# Minibinder variants against a DUF4948 domain-containing protein

The target is a DUF4948 domain-containing protein from Porphyromonadaceae.

Target sequence: MRQPLVLLFLLFFTSCWGATSKDQPSDQETIEHFKQHKELFDRIKDLALVTSEYKSDRMIQELLKEADCKSIAVYDGMVFITYFSGGTVLSSTDLEYVYMHPFQEVYGDTIPQSHTLREEYYKDRNSDAKMKSLGDGWYIRLLIE

Starting binder sequence: MSEREEKFRKHFNFLFTSFIEAAEIGDVEEAIKWFRRIIKLFHKYGVKDEEIYEYMLRKLLAL

The two are predicted to dock like this:
Amino acid sequence: MRQPLVLLFLLFFTSCWGATSKDQPSDQETIEHFKQHKELFDRIKDLALVTSEYKSDRMIQELLKEADCKSIAVYDGMVFITYFSGGTVLSSTDLEYVYMHPFQEVYGDTIPQSHTLREEYYKDRNSDAKMKSLGDGWYIRLLIE
Amino acid sequence: MSEREEKFRKHFNFLFTSFIEAAEIGDVEEAIKWFRRIIKLFHKYGVKDEEIYEYMLRKLLAL
């Protein structure tokens, strides 16, 4: 049986948690980290797409740690890997690596490589996310809540 | 049904599924992340906080 009241209590308690004060990595730092670990990210993606309990899989969790990433989610053939999550009590920032096939729903705007994710996000605060292509179906994705 | 309504429902289904999956394995930090994204989606569509909490409570109790 699910315990929805426990989930609701947990959600209320989280409104009191402060986010970390660590600075968000730059676009360049985030891209360079991906390039240095590309084979690792591809391996994580391939495993996650064929593993039903991917969130608790020991191999995937070990690979995520090796890639210095925090968590993973899979939806409709898309793979979301959280690289950075932080911010203040008033604002939370997430940087993700996302794998998706062509023509998949992206829930975000892709910006030119010469532009900055954070600057473009603040120009359009109602945006779902801002993204940059990394090639081969990969993107970096910035969300600020 | 309008195109706007359909986009909302597709986006909400994505966020809600991701939220539930994180909650079911007890990953509280991840679940909070997805829940904040749900709240932002509702605010984008002009839904007030009271309505959001009522809707989410009904959804969770129906599981």
């Amino acid at each position: 049986m699910r315990q929805p009241l426990v989930l609701l209590f947990l959600l209320f308690f989280t409104s009191c948690w402060g986010a970390t004060s660590k600075d968000q990595p730059s676009d360049q730092e985030t891209i360079e980290h991906f390039k240095q670990h590309k084979e690792l990210f591809d391996r994580i993606k391939d495993l996650a797409l064929v593993t039903s309990e991917y969130k608790s899989d020991r191999m995937i969790q070990e690979l995520l740690k090796e890639a210095d990433c925090k968590s993973i989610a899979v939806y409709d053939g898309m793979v979301f890997i959280t690289y950075f999550s932080g911010g203040t009590v008033l604002s939370s920032t997430d940087l993700e690596y996302v794998y998706m096939h062509p023509f998949q729903e992206v829930y975000g705007d892709t910006i030119p490589q010469s532009h900055t994710l954070r600057e473009e996000y603040y120009k359009d605060r109602n945006s779902d996310a801002k993204m940059k292509s990394l090639g081969d179906g990969w993107y970096i994705r910035l969300l600020i809540e | 049904m309008s195109e706007r309504e359909e986009k909302f429902r597709k986006h909400f289904n994505f966020l809600f599924t991701s939220f539930i999956e994180a909650a079911e394995i007890g990953d509280v930090e991840e679940a909070i992340k997805w829940f904040r994204r749900i709240i932002k989606l509702f605010h984008k569509y002009g839904v007030k906080d009271e309505e959001i909490y009522e809707y989410m409570l009904r959804k969770l109790l129906a599981l």

Nothing here is measured at the bench: all structures and changes in binding are computed predictions.

## The middle of helix 1

The first variant carries S18Q, at a binder serine with no lasting target contact. Predicted binding is reduced. Q18 hydrogen-bonds to target Y54, K55 and the V74 backbone and rests against target A73. These contacts may not repay the cost of fitting a longer polar side chain into the interface. The starting sequence remains the working design.

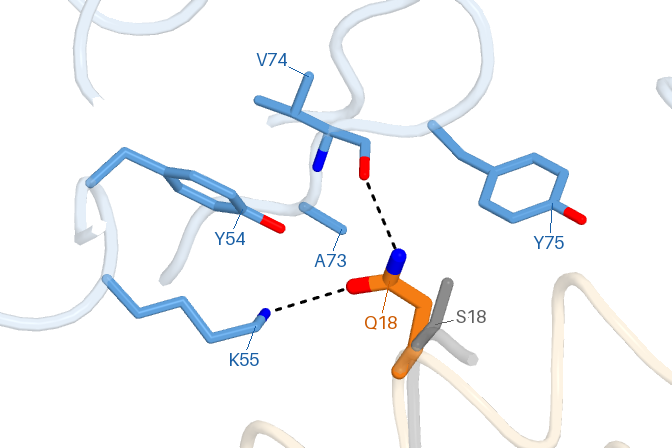
S18Q near target Y54, K55, A73 and V74, with the old side chain gray, the new one orange and target residues blue. In every panel, a dashed line is a polar contact in that particular model; some don't hold up in repeat predictions, and the text doesn't count them.

The next variant pairs F14I with L63M. Binder F14 lies against target Y75, F80 and Y107, and the terminal L63 touches target R2. Computed binding goes down sharply, and the complex cannot be placed reliably. Removing a ring from an aromatic cluster is the likelier cause, although the two mutations are not separated.

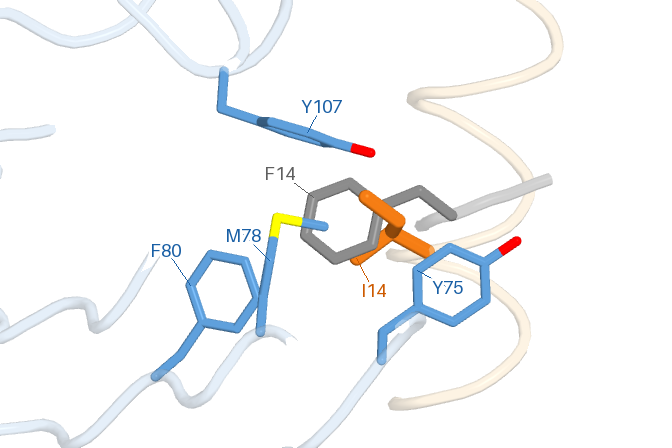
F14I beside target Y75, F80 and Y107.

## Helix 2 and the end of helix 1

A23Q changes a binder residue with no steady contact, while R36L replaces an arginine that hydrogen-bonds to target S92 and leans on target E145. The pair is predicted to diminish binding greatly. The pose shifts, L36 meets target V89 instead, and Q23 finds no partner. Leucine probably suits this polar site poorly, but a role for A23Q is not excluded.

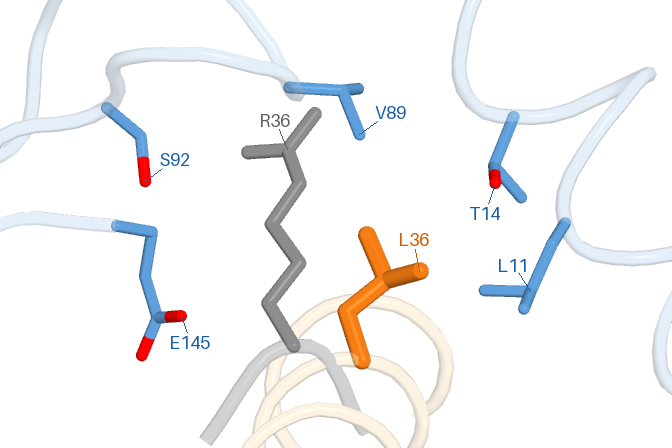
R36L with target V89, S92 and E145.

R37H alters a binder arginine that forms salt bridges with target D94, E96 and E145, touches target L143 and lies near the like-charged target R141. Predicted binding is severely reduced, and no dependable pose emerges. Histidine, shorter and mostly neutral, presumably cannot span this acidic cluster or balance its charge.

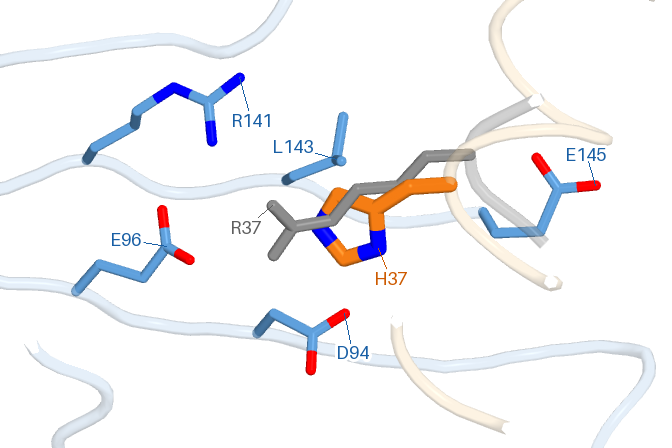
R37H among target D94, E96, R141, L143 and E145.

E24R reverses the charge at a helix 1 position without a stable target partner. Predicted binding is essentially unchanged. R24 also stays free, which likely explains the tolerance, and the working design keeps glutamate.

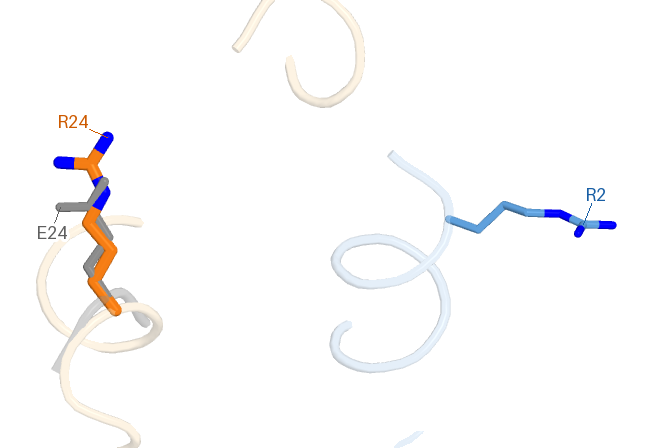
E24R with target R2.

F35Y adds a hydroxyl to a helix 2 ring that has no persistent target contact. Computed binding goes up, and this variant becomes the working design. Y35 has no steady partner either, but in helix 1, binder K7 gains a salt bridge to target E105 and a contact with target V106, and binder K10 hydrogen-bonds to target Q104. The benefit appears indirect, perhaps through how the helices settle.

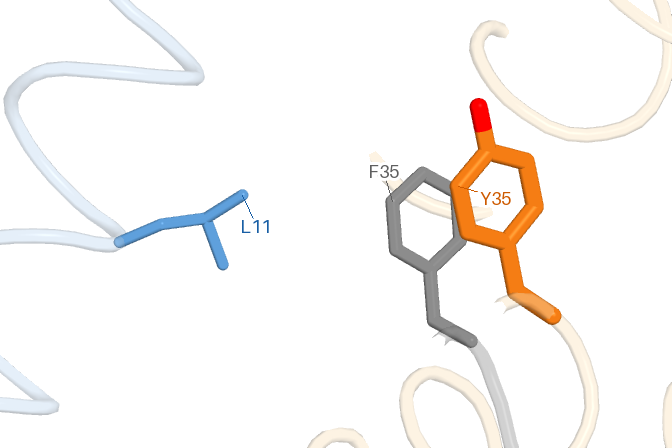
F35Y with target L11.

## The outer positions of the helices

K7R and L61P come together. Binder K7 pairs with target E105 and touches target V106, whereas L61 in helix 3 has no regular contact. Predicted binding is reduced. R7 keeps the salt bridge but leaves target V106, and binder K10 loses target Q104, V106 and Y107. Proline may disrupt helix 3, or arginine may unsettle the start of helix 1.

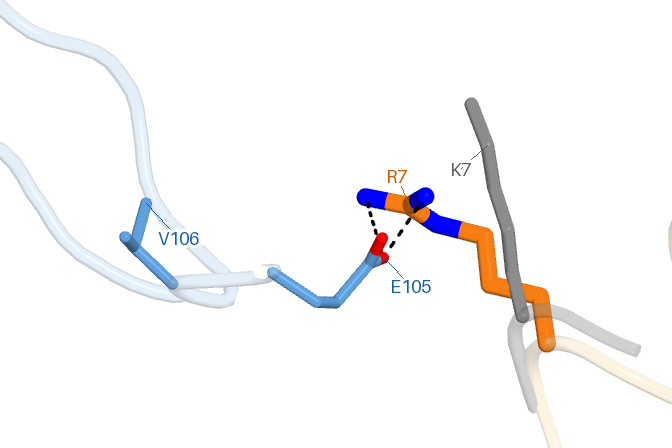
K7R beside target E105 and V106.

H43R changes a helix 2 residue that does not engage the target. The mutation is predicted to diminish binding. R43 gains no partner, while binder K7 loses target E105 and V106 and binder K10 loses its bond to target Q104. No local contact explains these distant losses.

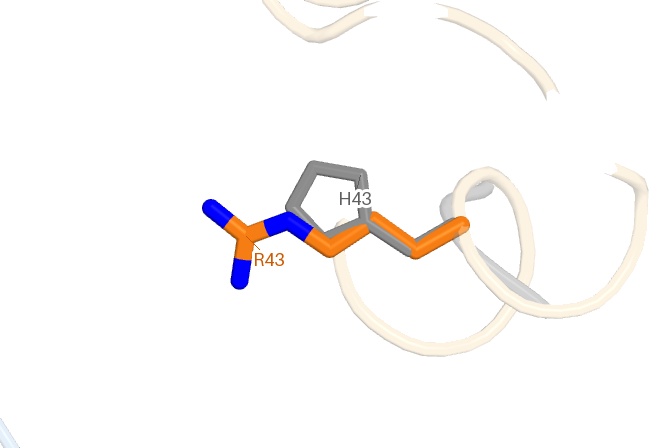
H43R, with no target residue close enough to draw.

Another variant combines H11N and E21Y. Binder H11 hydrogen-bonds to the target V106 backbone and lies against target Y107 and D128; binder E21 hydrogen-bonds to target Y54 and touches target K55. Computed binding goes down steeply. N11 loses target D128, and Y21 bonds to target E53 in place of Y54. Binder K7 and K10 also lose contacts. Either the smaller residue at 11 or the bulky ring at 21 could be responsible.

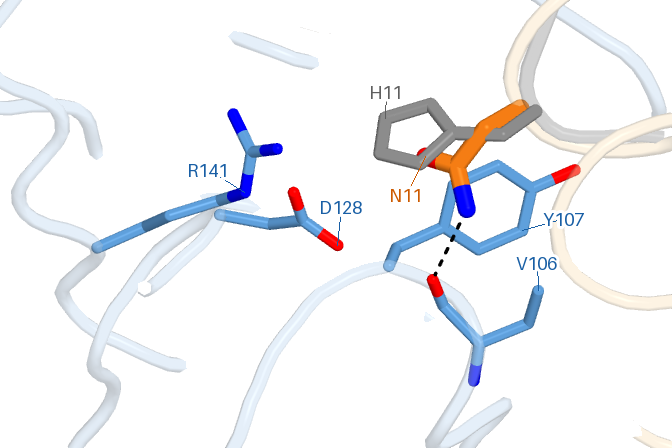
H11N with target V106, Y107 and D128.

## Around target D94 and K55

E29D and K33M both fall in helix 2. Binder E29 has no steady contact, while K33 hydrogen-bonds to target T82 and rests on target D94. Predicted binding is improved, and both mutations enter the working design. D29 stays free, and M33 keeps the contact with target D94 without the hydrogen bond. Binder E30 gains a salt bridge to target K55, though it loses its hydrogen bond to target S71, and binder K7 and H11 each lose a polar contact. Methionine may fill the site at a lower cost in shed water than lysine, but neither mutation is tested alone.

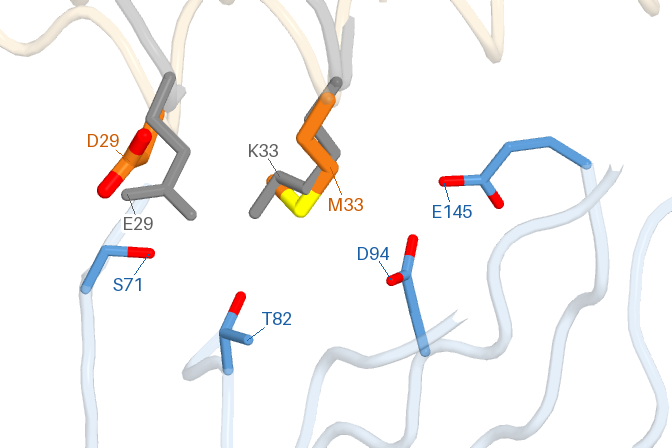
K33M and E29D with target S71, T82, D94 and E145.

A22S modifies a binder alanine that only grazes target K55. Computed binding holds about level. Serine makes the same marginal contact, suggesting that either small residue fits, and the mutation is not retained.

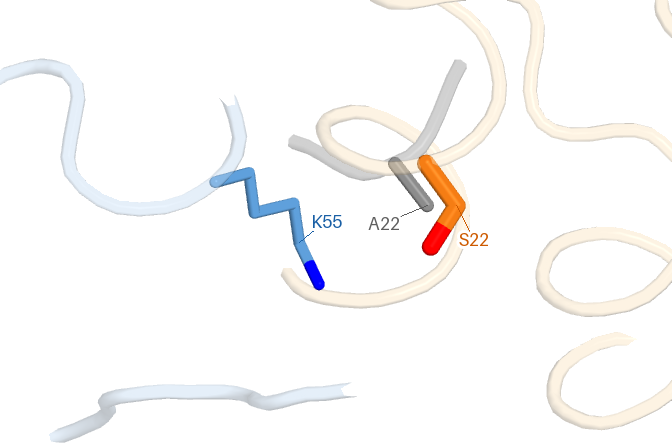
A22S beside target K55.

E21Q is paired with I32S. Binder E21 bonds to target Y54 and leans on target K55, and I32 has no lasting contact. Predicted binding is practically unchanged, so the working design stands. Q21 preserves both interactions and S32 adds none, implying that hydrogen bonding matters more than negative charge at position 21.

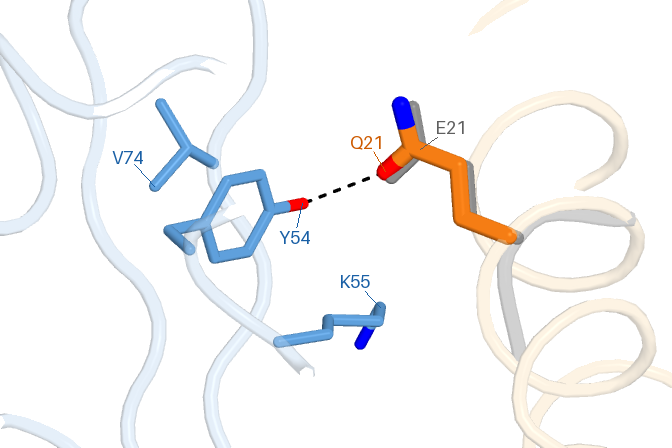
E21Q with target Y54, K55 and V74.

## Helix 1 against the target's strands

S18Q returns alongside L63A. Binder S18 now brushes target A73, and L63 has no steady partner. The combination is predicted to diminish binding. Q18 again bonds to target Y54, K55 and the V74 backbone, but the pose shifts and binder K10 loses target Q104, V106 and Y107. Glutamine may nudge helix 1 out of place, although L63A could contribute.

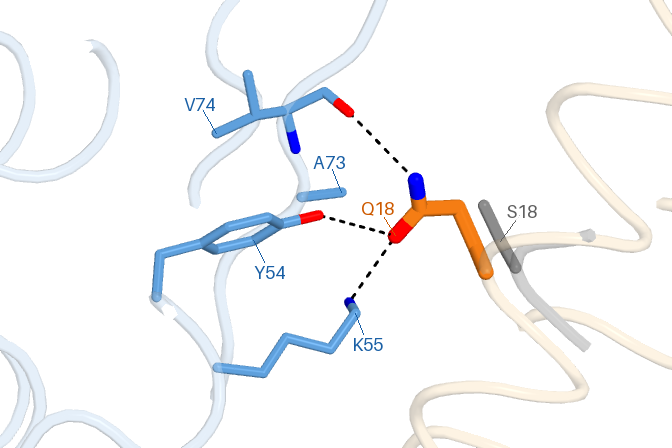
S18Q with target Y54, K55, A73 and V74, the old binder overlaid on the new pose.

F14R replaces the binder ring that sits against target Y75, F80 and Y107. Computed binding goes down by a wide margin. R14 still touches target Y75 and F80, but loses Y107 and brings a positive charge close to target R141. Repulsion and poorer aromatic packing are plausible causes. Together with the F14I variant, this suggests that the site needs a large, uncharged ring.

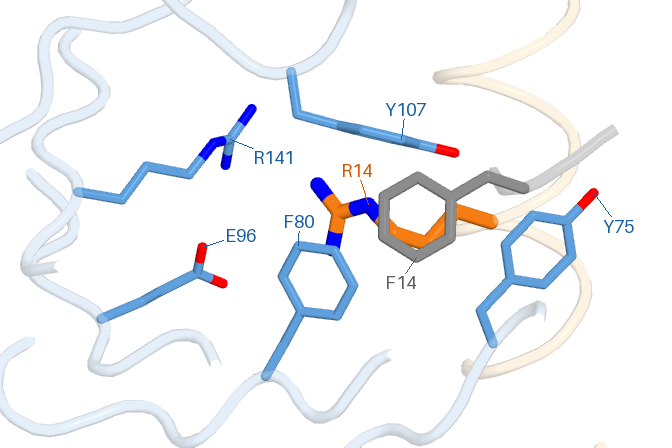
F14R among target Y75, F80, Y107 and R141.

E21I substitutes the binder glutamate that bonds to target Y54 and touches target K55. Predicted binding is strongly reduced. I21 keeps the contact with target K55 but cannot hydrogen-bond. That bond to target Y54 is probably important: it survives with glutamine, which is tolerated, and disappears in both the isoleucine and tyrosine variants.

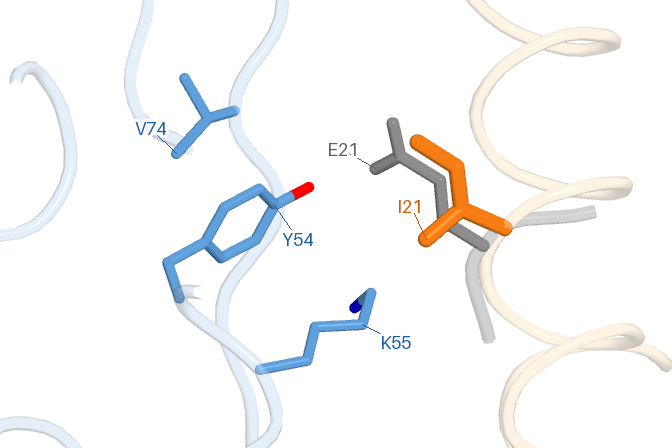
E21I with target Y54, K55 and V74.

## Helix 3 and the flanks of the interface

A22S is next combined with L60I. Binder A22 skims target K55, and L60 in helix 3 has no stable contact. Computed binding goes down. S22 remains marginal, while the pose shifts, I60 meets target L5, V6 and F9, and binder K44 loses its bond to the target N126 backbone. Since A22S alone is neutral, L60I is the likelier cause, perhaps by favoring contact with the target's hydrophobic N-terminal stretch at the expense of the main site.

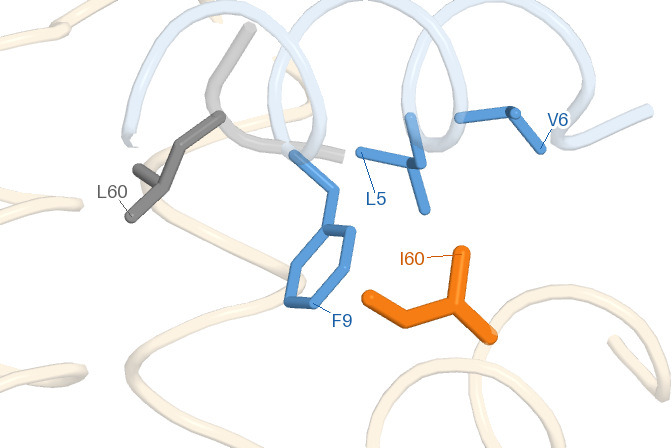
L60I with target L5, V6 and F9, the old binder overlaid on the new pose.

L41M changes a helix 2 leucine in faint contact with target D128. The mutation is predicted to diminish binding. M41 has no steady partner, and binder K10 loses target Q104, V106 and Y107. Leucine may help hold the helices in register, though the contacts do not establish this.

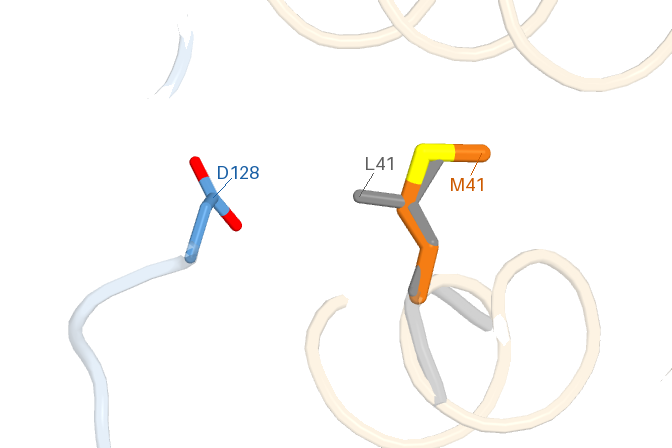
L41M near target D128.

E30D shortens a binder side chain that forms a salt bridge with target K55 and rests against target S71. Predicted binding is about the same. D30 keeps the salt bridge and hydrogen-bonds to target S71, so either acid seems adequate. The working design retains glutamate.

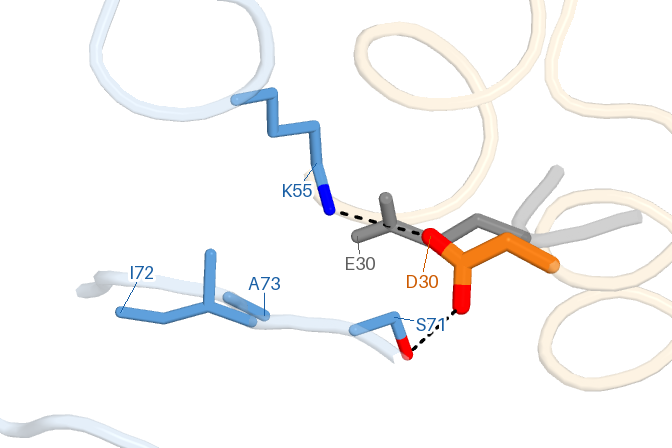
E30D with target K55 and S71.

S18Q also appears with F42L. Binder S18 lightly touches target A73, and F42 has no persistent contact. Predicted binding is reduced. L42 stays free and Q18 makes its familiar hydrogen bonds, but the pose shifts and binder K10 again loses target Q104, V106 and Y107. F42L may play a part, yet every variant containing Q18 scores below its parent, consistent with crowding at this position.

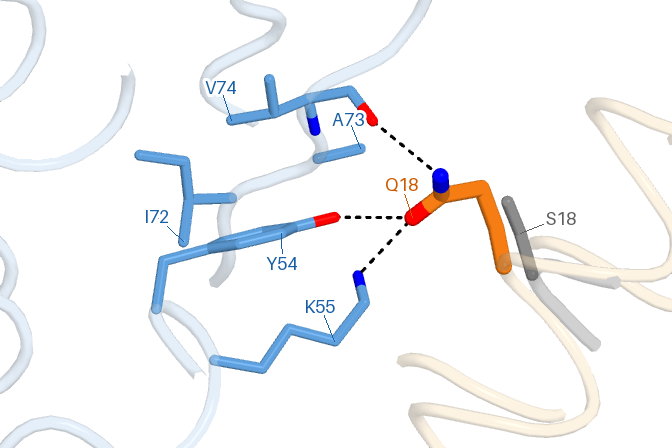
S18Q with target Y54, K55, A73 and V74, the old binder overlaid on the new pose.

## The resulting complex

The best design carries F35Y, E29D and K33M. Its predicted binding is greatly improved over the start, and its interface is modelled with confidence.

Final binder sequence: MSEREEKFRKHFNFLFTSFIEAAEIGDVDEAIMWYRRIIKLFHKYGVKDEEIYEYMLRKLLAL

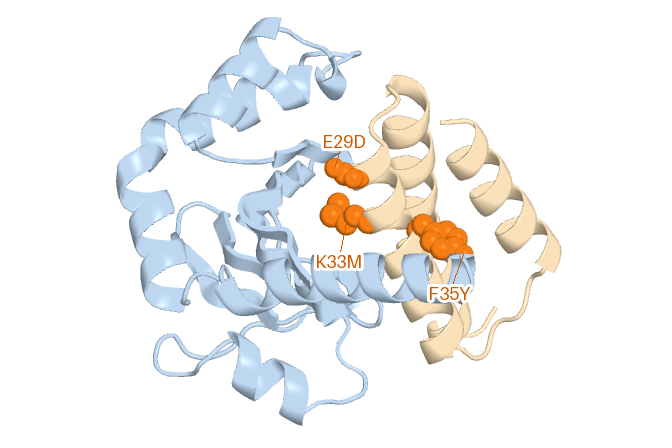
The final complex, with the target pale blue, the binder pale orange and the changed side chains as orange spheres.

## What the predictions favor

On binder helix 1, the predictions favor an aromatic F14 against target Y75, F80 and Y107, a small residue at 18, and glutamate or glutamine at 21 to hydrogen-bond with target Y54. Binder K10 and H11 extend this surface toward target Q104, V106, Y107 and D128, and the loss of K10 contacts often accompanies weaker predicted binding.

On binder helix 2, they favor the long, positive R37 against target D94 and E96, and an acid at 30 facing target K55. Arginine at 36, methionine at 33 and aspartate at 29 are supported only by paired mutations, while tyrosine at 35 seems to help indirectly. Binder W34 against target A73, K40 bonded to target Y121 and K44 paired with target D128 also belong to the interface but are never varied.

The predictions argue against a positive charge at binder position 14, glutamine at 18, histidine at 37, and any residue at 21 that gives up target Y54. Extra contacts do not guarantee better computed binding, and even positions with little or no target contact, such as binder 41 and 43, can lower it when changed.